How does a binder grip a surface made mostly of loops and methionines? Methionine is flexible and greasy, and offers little for a hydrogen bond to aim at, while the loops expose polar backbone and carry lysines and an arginine. That is the problem posed by our site on a CopC domain-containing protein from Sphingomonas.

The target sequence: MRRLILSSAAAMLIAAPAFAHPDLVSSTPAADATVAPTNRVEITFSDKLTAQSVGATLEMVDMPGMRMAAPMKMKAATSVSTDGMTLIATTSKPLPKGTYKLTYHVASADTHGVDGDLAFTVQ

The starting binder, a nanobody: DVQLVESGGGVVQPGGSLRLSCVASGYAVSKMAIGWYRQAPGKEREKVAHINPDGYTGYADSAKGRFTISRDESKNTVYLQMNSLRPEDTAAYYCRAFNFEEIRFYWGQGTLVTVSS

The two are predicted to dock like this:
Amino acid sequence: MRRLILSSAAAMLIAAPAFAHPDLVSSTPAADATVAPTNRVEITFSDKLTAQSVGATLEMVDMPGMRMAAPMKMKAATSVSTDGMTLIATTSKPLPKGTYKLTYHVASADTHGVDGDLAFTVQ
Amino acid sequence: DVQLVESGGGVVQPGGSLRLSCVASGYAVSKMAIGWYRQAPGKEREKVAHINPDGYTGYADSAKGRFTISRDESKNTVYLQMNSLRPEDTAAYYCRAFNFEEIRFYWGQGTLVTVSS
């Protein structure tokens, strides 16, 4: 009786160099979350961001008792965290009750930009 | 700063009509969400009607079919036309604006409406 030794040869996949794309890792508020009033939206990415290549637009989509047919732009300042991993959008005052959408563009070094959005509710 | 000044309140008999005006200064009424609120003695303030920048209007059930909100951008004014007035419409009426750029609510000082039976 010959013992069959199954050697699992781990194929070393030599990965071709890939440009890192900043993927969304987490956010505060979380996507589709309901939160208390806040003046800050943070999105953390898988790669360091190029601060000169980031942007965000915050919109109010709806407000209780004030049904809206189209989103309204709100004033928000955009920055990148000290470690380069987090897009930060801030408003001058806590957001009132309503539904919101942050639309963003981010890029890392030597990559094309990535567009995305984040929706949340303030109650 | 935005300022809101209400006018047009007064004493009217049941079934009568009044038109309230809310004149805004410091910002265009077409760029704010503007509403009328009322407070009767001993009661909580309640929404009556609103108009949004896109022209969408909404009404409380107590106002539907009797009240009409409108906007005159050339006069920077929002109106509330109140028809078929009832004693229960007796209240102080307040204009409220929300400025989306500033993230700020503004209130007027109110105008009194008395519907005498």

Numbering is sequential along each chain. Every structure and outcome here is a model prediction, and none is an experimental finding. We compare each candidate with the reference, the best design so far, beginning with the starting nanobody.

## Candidate 1

We begin with D54K in CDR2 and F98W in CDR3, and the modelled interface deteriorates sharply. Binder D54 only grazes target A69 and A70, while F98 rests against target M60, M63 and P96. The candidate has no reliable pose, so we cannot inspect new contacts. Either the reversed charge or the larger ring could be responsible.

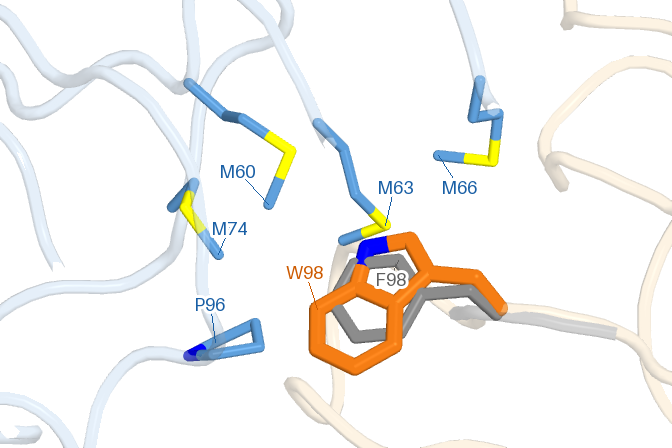
F98W overlaid on the reference pose near target M60, M63 and P96, with the old side chain gray, the new one orange and target residues blue. The close-ups each come from a single predicted structure, whose polar contacts are dashed; only those that persist from model to model count as bonds in the text.

## Candidate 2

Next comes A33Q in CDR1, and the modelled interface deteriorates badly. The binder's alanine sets its methyl group against target M66. Glutamine is longer and more polar, but with no trustworthy pose, the contacts cannot tell us why it fares poorly in this setting.

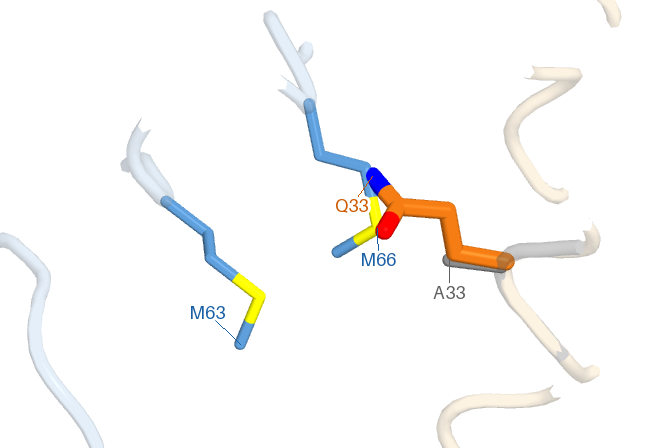
A33Q overlaid on the reference pose, with target M63 and M66.

## Candidate 3

With Y56S in CDR2, the modelled interface deteriorates. The tyrosine lies against target R67, and aromatic rings make good partners for arginine. Serine keeps a hydroxyl but gives up that flat surface, which may be why the pose becomes uncertain.

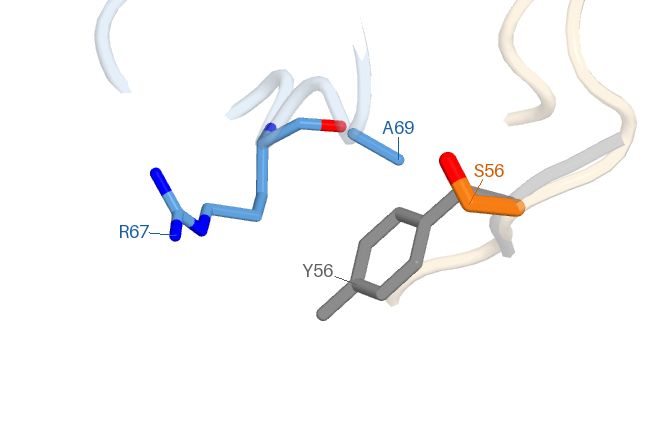
Y56S overlaid on the reference pose, with target R67 and A69.

## Candidate 4

Pair A33V in CDR1 with H50G in CDR2, and the modelled interface deteriorates. Both original residues touch target M66. Valine adds branched bulk on one side of it, while glycine removes a ring on the other. No dependable pose emerges, and we cannot separate the two effects.

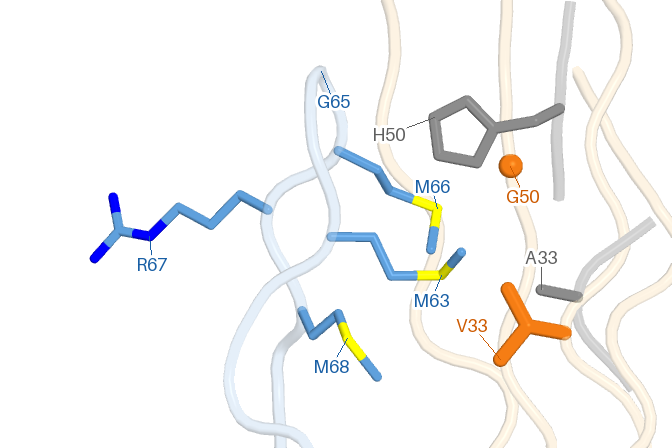
H50G and A33V, with target M63, G65, M66, R67 and M68.

## Candidate 5

P53M in CDR2 and R104K in CDR3 bring a large deterioration of the modelled interface. Binder P53 contacts target M72, and R104 sits near the like charge of target K93. Lysine preserves that possible repulsion, and methionine removes proline's restraint on the loop. Either may matter, but the pose is too uncertain to say.

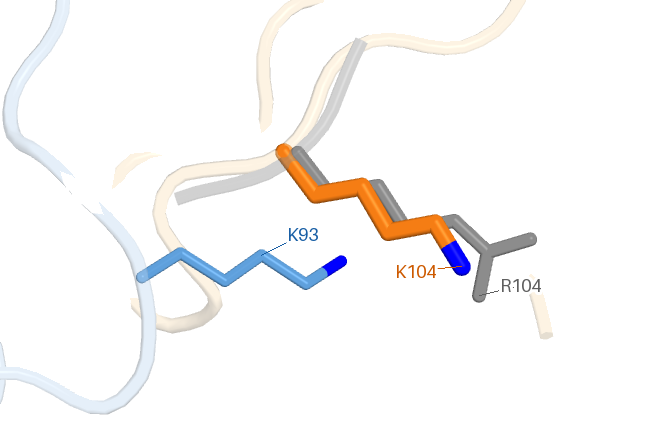
R104K overlaid on the reference pose, beside target K93.

## Candidate 6

Now take R96V and F98L, both in CDR3: the modelled interface deteriorates severely. Binder R96 merely brushes target M66, whereas F98 meets target M60, M63 and P96. Leucine is still hydrophobic but lacks a flat face. That could explain the loss of a credible pose, as could removing the arginine.

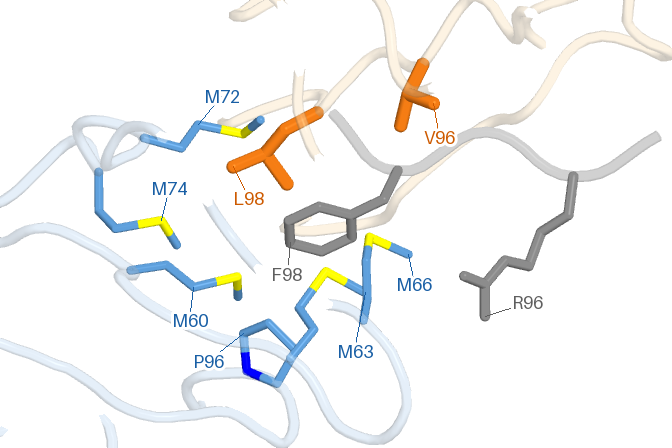
F98L and R96V, with target M60, M63, M66 and P96.

## Candidate 7

With N52S in CDR2 and F105W in CDR3, the modelled interface improves. Binder N52 hydrogen bonds to the backbone of target R67; the smaller serine instead nestles against target M66. Binder F105 touches target M63 and P96, and tryptophan keeps only M63.

Nearby, binder D54 gains contact with target A69 and a hydrogen bond to the backbone of A70, while binder F98 loses target M60. The loops may be settling into a better fit, though we cannot credit either substitution alone. Both enter the new reference.

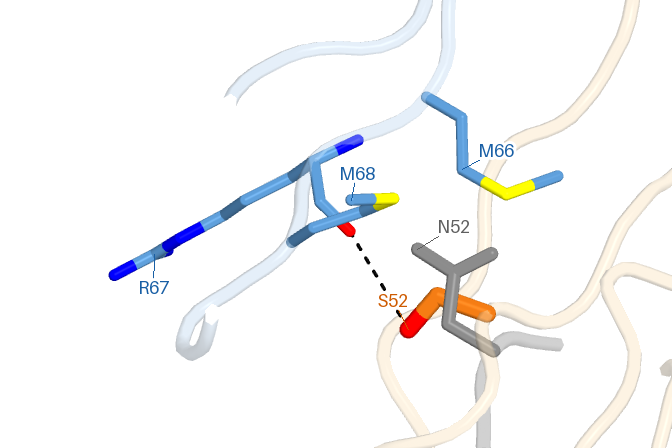
N52S, with target M66, R67 and M68.

## Candidate 8

D54V in CDR2 joins F100I in CDR3, and the modelled interface deteriorates steeply. In the reference, binder D54 hydrogen bonds to the backbone of target A69 and A70, and F100 lies among target M60, M63, M68 and M72. Valine's side chain cannot make those bonds, and isoleucine offers less surface. Either loss might leave the pose unresolved.

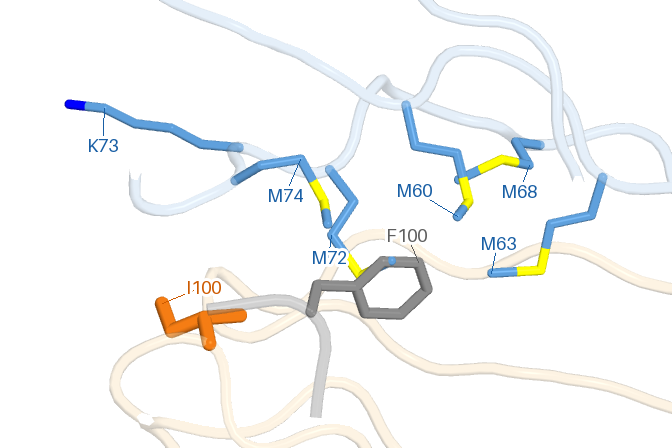
F100I, with target M60, M63, M68 and M72.

## Candidate 9

For K31R in CDR1 with F98Y in CDR3, the deterioration of the modelled interface is large. Binder K31 hardly reaches target M72, and arginine keeps its charge. Binder F98 sits against target M63 and P96, where an added hydroxyl might lack a partner. Without a reliable pose or separate tests, that remains a guess.

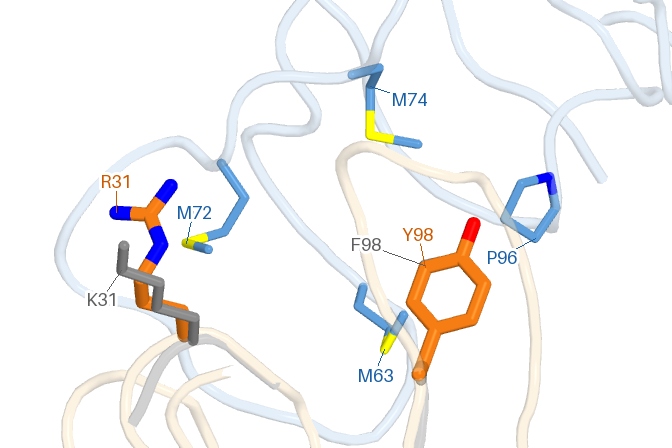
F98Y and K31R, with target M63, M72 and P96.

## Candidate 10

Here F98D in CDR3 stands alone, and the modelled interface deteriorates drastically. A short, charged side chain replaces the ring against target M63 and P96, and no convincing pose remains. Taken with the tryptophan, leucine and tyrosine candidates, this suggests that the spot favors both the shape and the nonpolar character of phenylalanine.

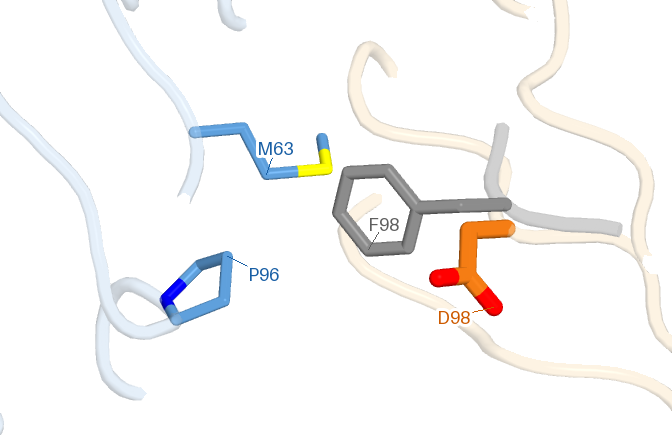
F98D, with target M63 and P96.

## Candidate 11

Combining A33V in CDR1 with F100D in CDR3 makes the modelled interface deteriorate greatly. Binder A33 touches target M66, and F100 occupies the cluster of target M60, M63, M68 and M72. Burying a carboxylate among methionines should be costly, but the pose is undetermined and valine may share the blame.

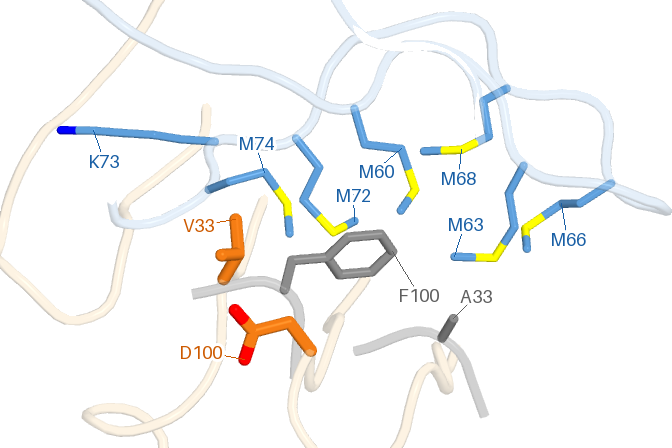
F100D and A33V, with target M60, M63, M66, M68 and M72.

## Candidate 12

We turn to H50F and Y56K, both in CDR2; the modelled interface deteriorates heavily. Binder H50 touches target M66 and hydrogen bonds to the backbone of G65, a bond phenylalanine's ring cannot make. Binder Y56 covers target R67 and A69, where lysine would bring positive charges together. Both are plausible reasons for the unsettled pose.

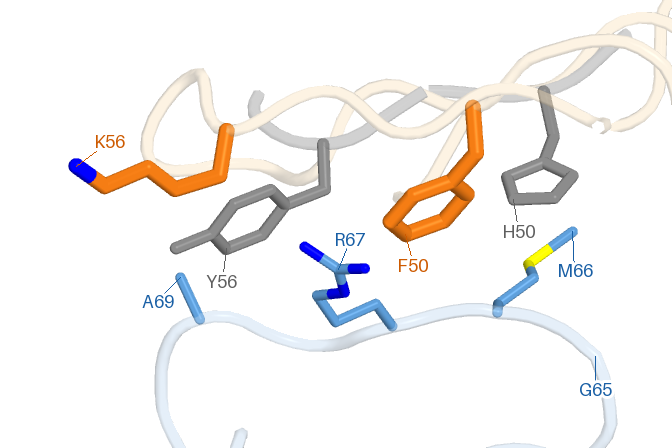
H50F and Y56K, with target G65, M66, R67 and A69.

## Candidate 13

K31P in CDR1 and I103D in CDR3 produce a major deterioration in the modelled interface. Binder K31 only skims target M72, though proline could reshape its loop. Binder I103 fits against target M74, T91, K93 and P96. Aspartate gives up that greasy surface, perhaps a greater cost than the nearby lysine can repay. No firm pose is available to check.

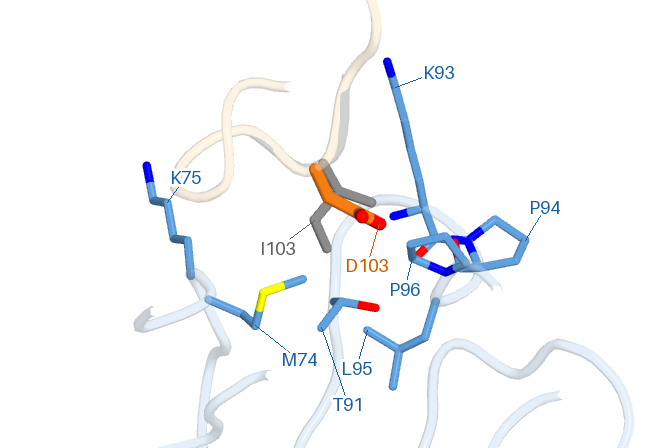
I103D overlaid on the reference pose, with target M74, T91, K93 and P96.

## Candidate 14

Try Y56D in CDR2 with W105L in CDR3, and the modelled interface deteriorates by a wide margin. Aromatic rings disappear from beside target R67 and A69, and from beside target M63, and the pose becomes unreliable. Aspartate could in principle pair with the arginine, but any such attraction seems insufficient in this combination.

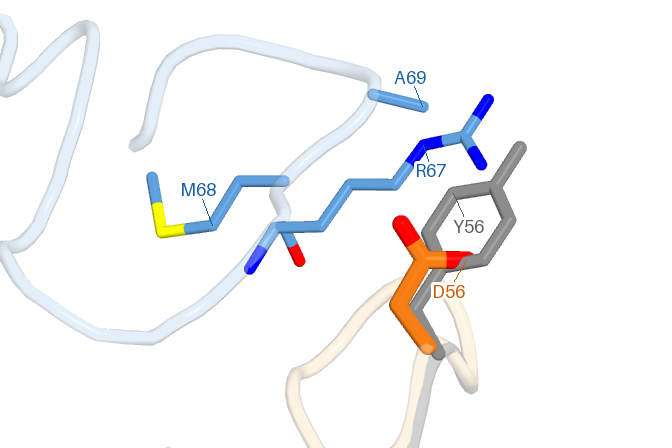
Y56D overlaid on the reference pose, with target R67, M68 and A69.

## Candidate 15

Under Y56R in CDR2 and I103V in CDR3, the modelled interface deteriorates strongly. Arginine replaces the ring lying on target R67 and A69, and valine shortens the side chain reaching target M74, T91, K93 and P96. The pose is doubtful and the causes are entangled, though every replacement of binder Y56 so far fits a need for its ring.

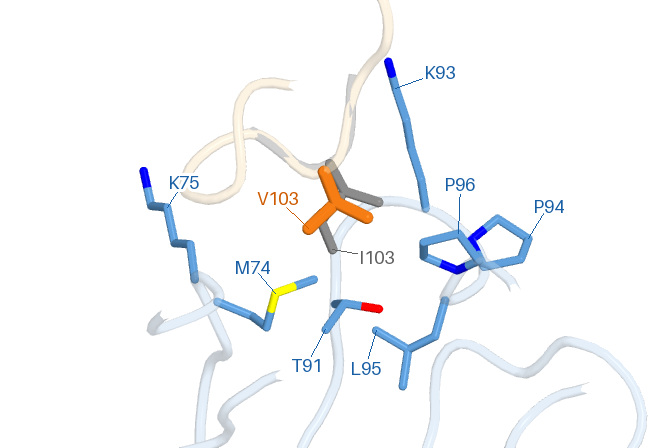
I103V overlaid on the reference pose, with target M74, T91, K93 and P96.

## Candidate 16

We return to A33Q in CDR1, now on the current reference, and the modelled interface improves. Where alanine touches only target M66, glutamine reaches M63, M66 and M68 and hydrogen bonds to the backbone of M66. Binder H50 gains a hydrogen bond to target R67's backbone, and W105 gains target M66. Meanwhile, binder S52 lets go of target M66, and F100 of target M63.

Notice that this same substitution fares badly in candidate 2. The backgrounds differ only by N52S and F105W, so one or both presumably let the glutamine fit. A33Q joins the reference.

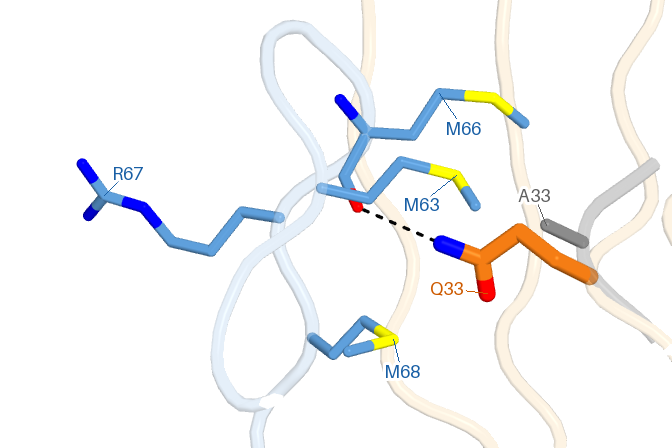
A33Q, with target M63, M66, R67 and M68.

## Candidate 17

With E102D in CDR3, the modelled interface is essentially unchanged. Both acids make only glancing contact with target S92 and K93, so their length probably matters little. Binder D54 picks up contact with target A70, and binder R104 with target K93, without a net benefit. The reference keeps E102.

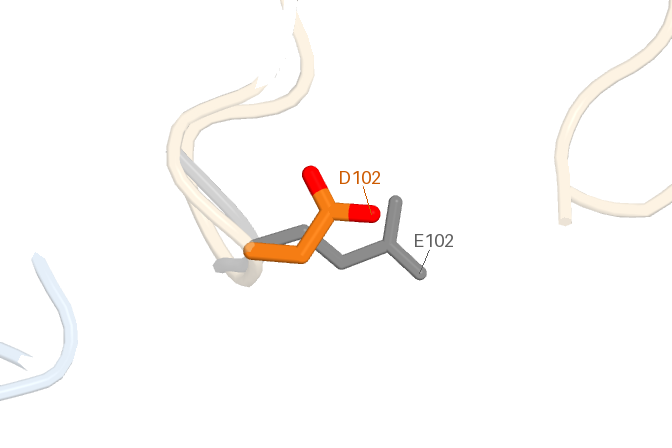
E102D, with no target residue close enough to be drawn.

## Candidate 18

A28P in CDR1 comes with R104D in CDR3, and the modelled interface improves. Binder R104 holds a positive charge near target K93; aspartate lies against that lysine and forms a salt bridge. Neither alanine nor proline at binder position 28 makes lasting contact with the target. Turning repulsion into attraction is the likelier explanation, although proline could help by stiffening its loop. Both are carried forward.

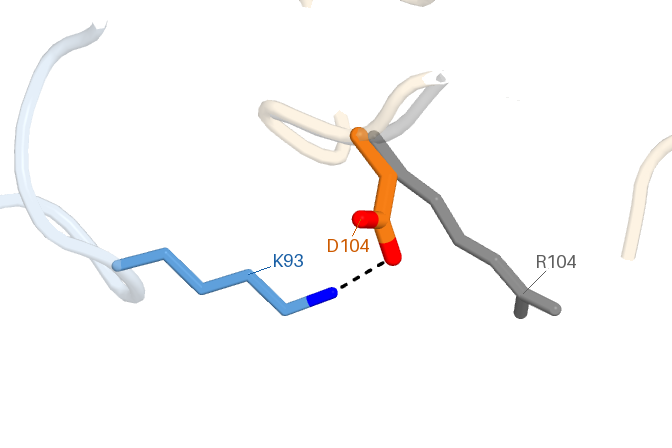
R104D, beside target K93.

## What this target asks for

The best design overall carries A28P, A33Q, N52S, R104D and F105W. Its modelled interface is greatly improved over the start, and the pose is predicted with confidence.

The final sequence: DVQLVESGGGVVQPGGSLRLSCVASGYPVSKMQIGWYRQAPGKEREKVAHISPDGYTGYADSAKGRFTISRDESKNTVYLQMNSLRPEDTAAYYCRAFNFEEIDWYWGQGTLVTVSS

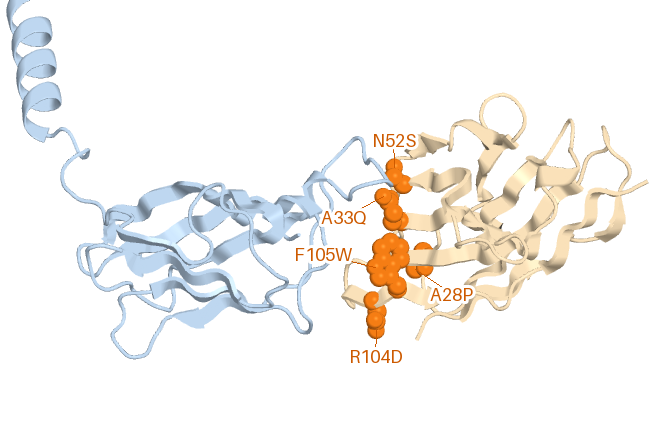
The whole final complex, with the target pale blue, the binder pale orange and side chains that differ from the start as orange spheres.

The predictions favor broad nonpolar side chains against the methionines. In CDR3, binder F98 meets target M63 and P96, F100 meets M60, M68, M72 and M74, and W105 covers M63 and M66. Binder I103 adds an aliphatic surface against target M74, T91 and K93. In CDR2, P53 rests on target M72, and the ring of Y56 lies on target R67 and A69.

They also favor polar groups that reach the exposed backbone: binder Q33 to target M66, framework K47 to G65, H50 to R67, and D54 to A69 and A70. The glutamine helps only in the background containing the small S52 and the large W105. Facing target K93, an acid at binder position 104 appears preferable to a base.

What the predictions discourage is putting charge into the hydrophobic contacts, replacing F98 or Y56, or removing the hydrogen bonding groups at binder positions 50 and 54. Much of that evidence comes from paired substitutions, so it is firmest for F98 and Y56, each of which is also changed alone.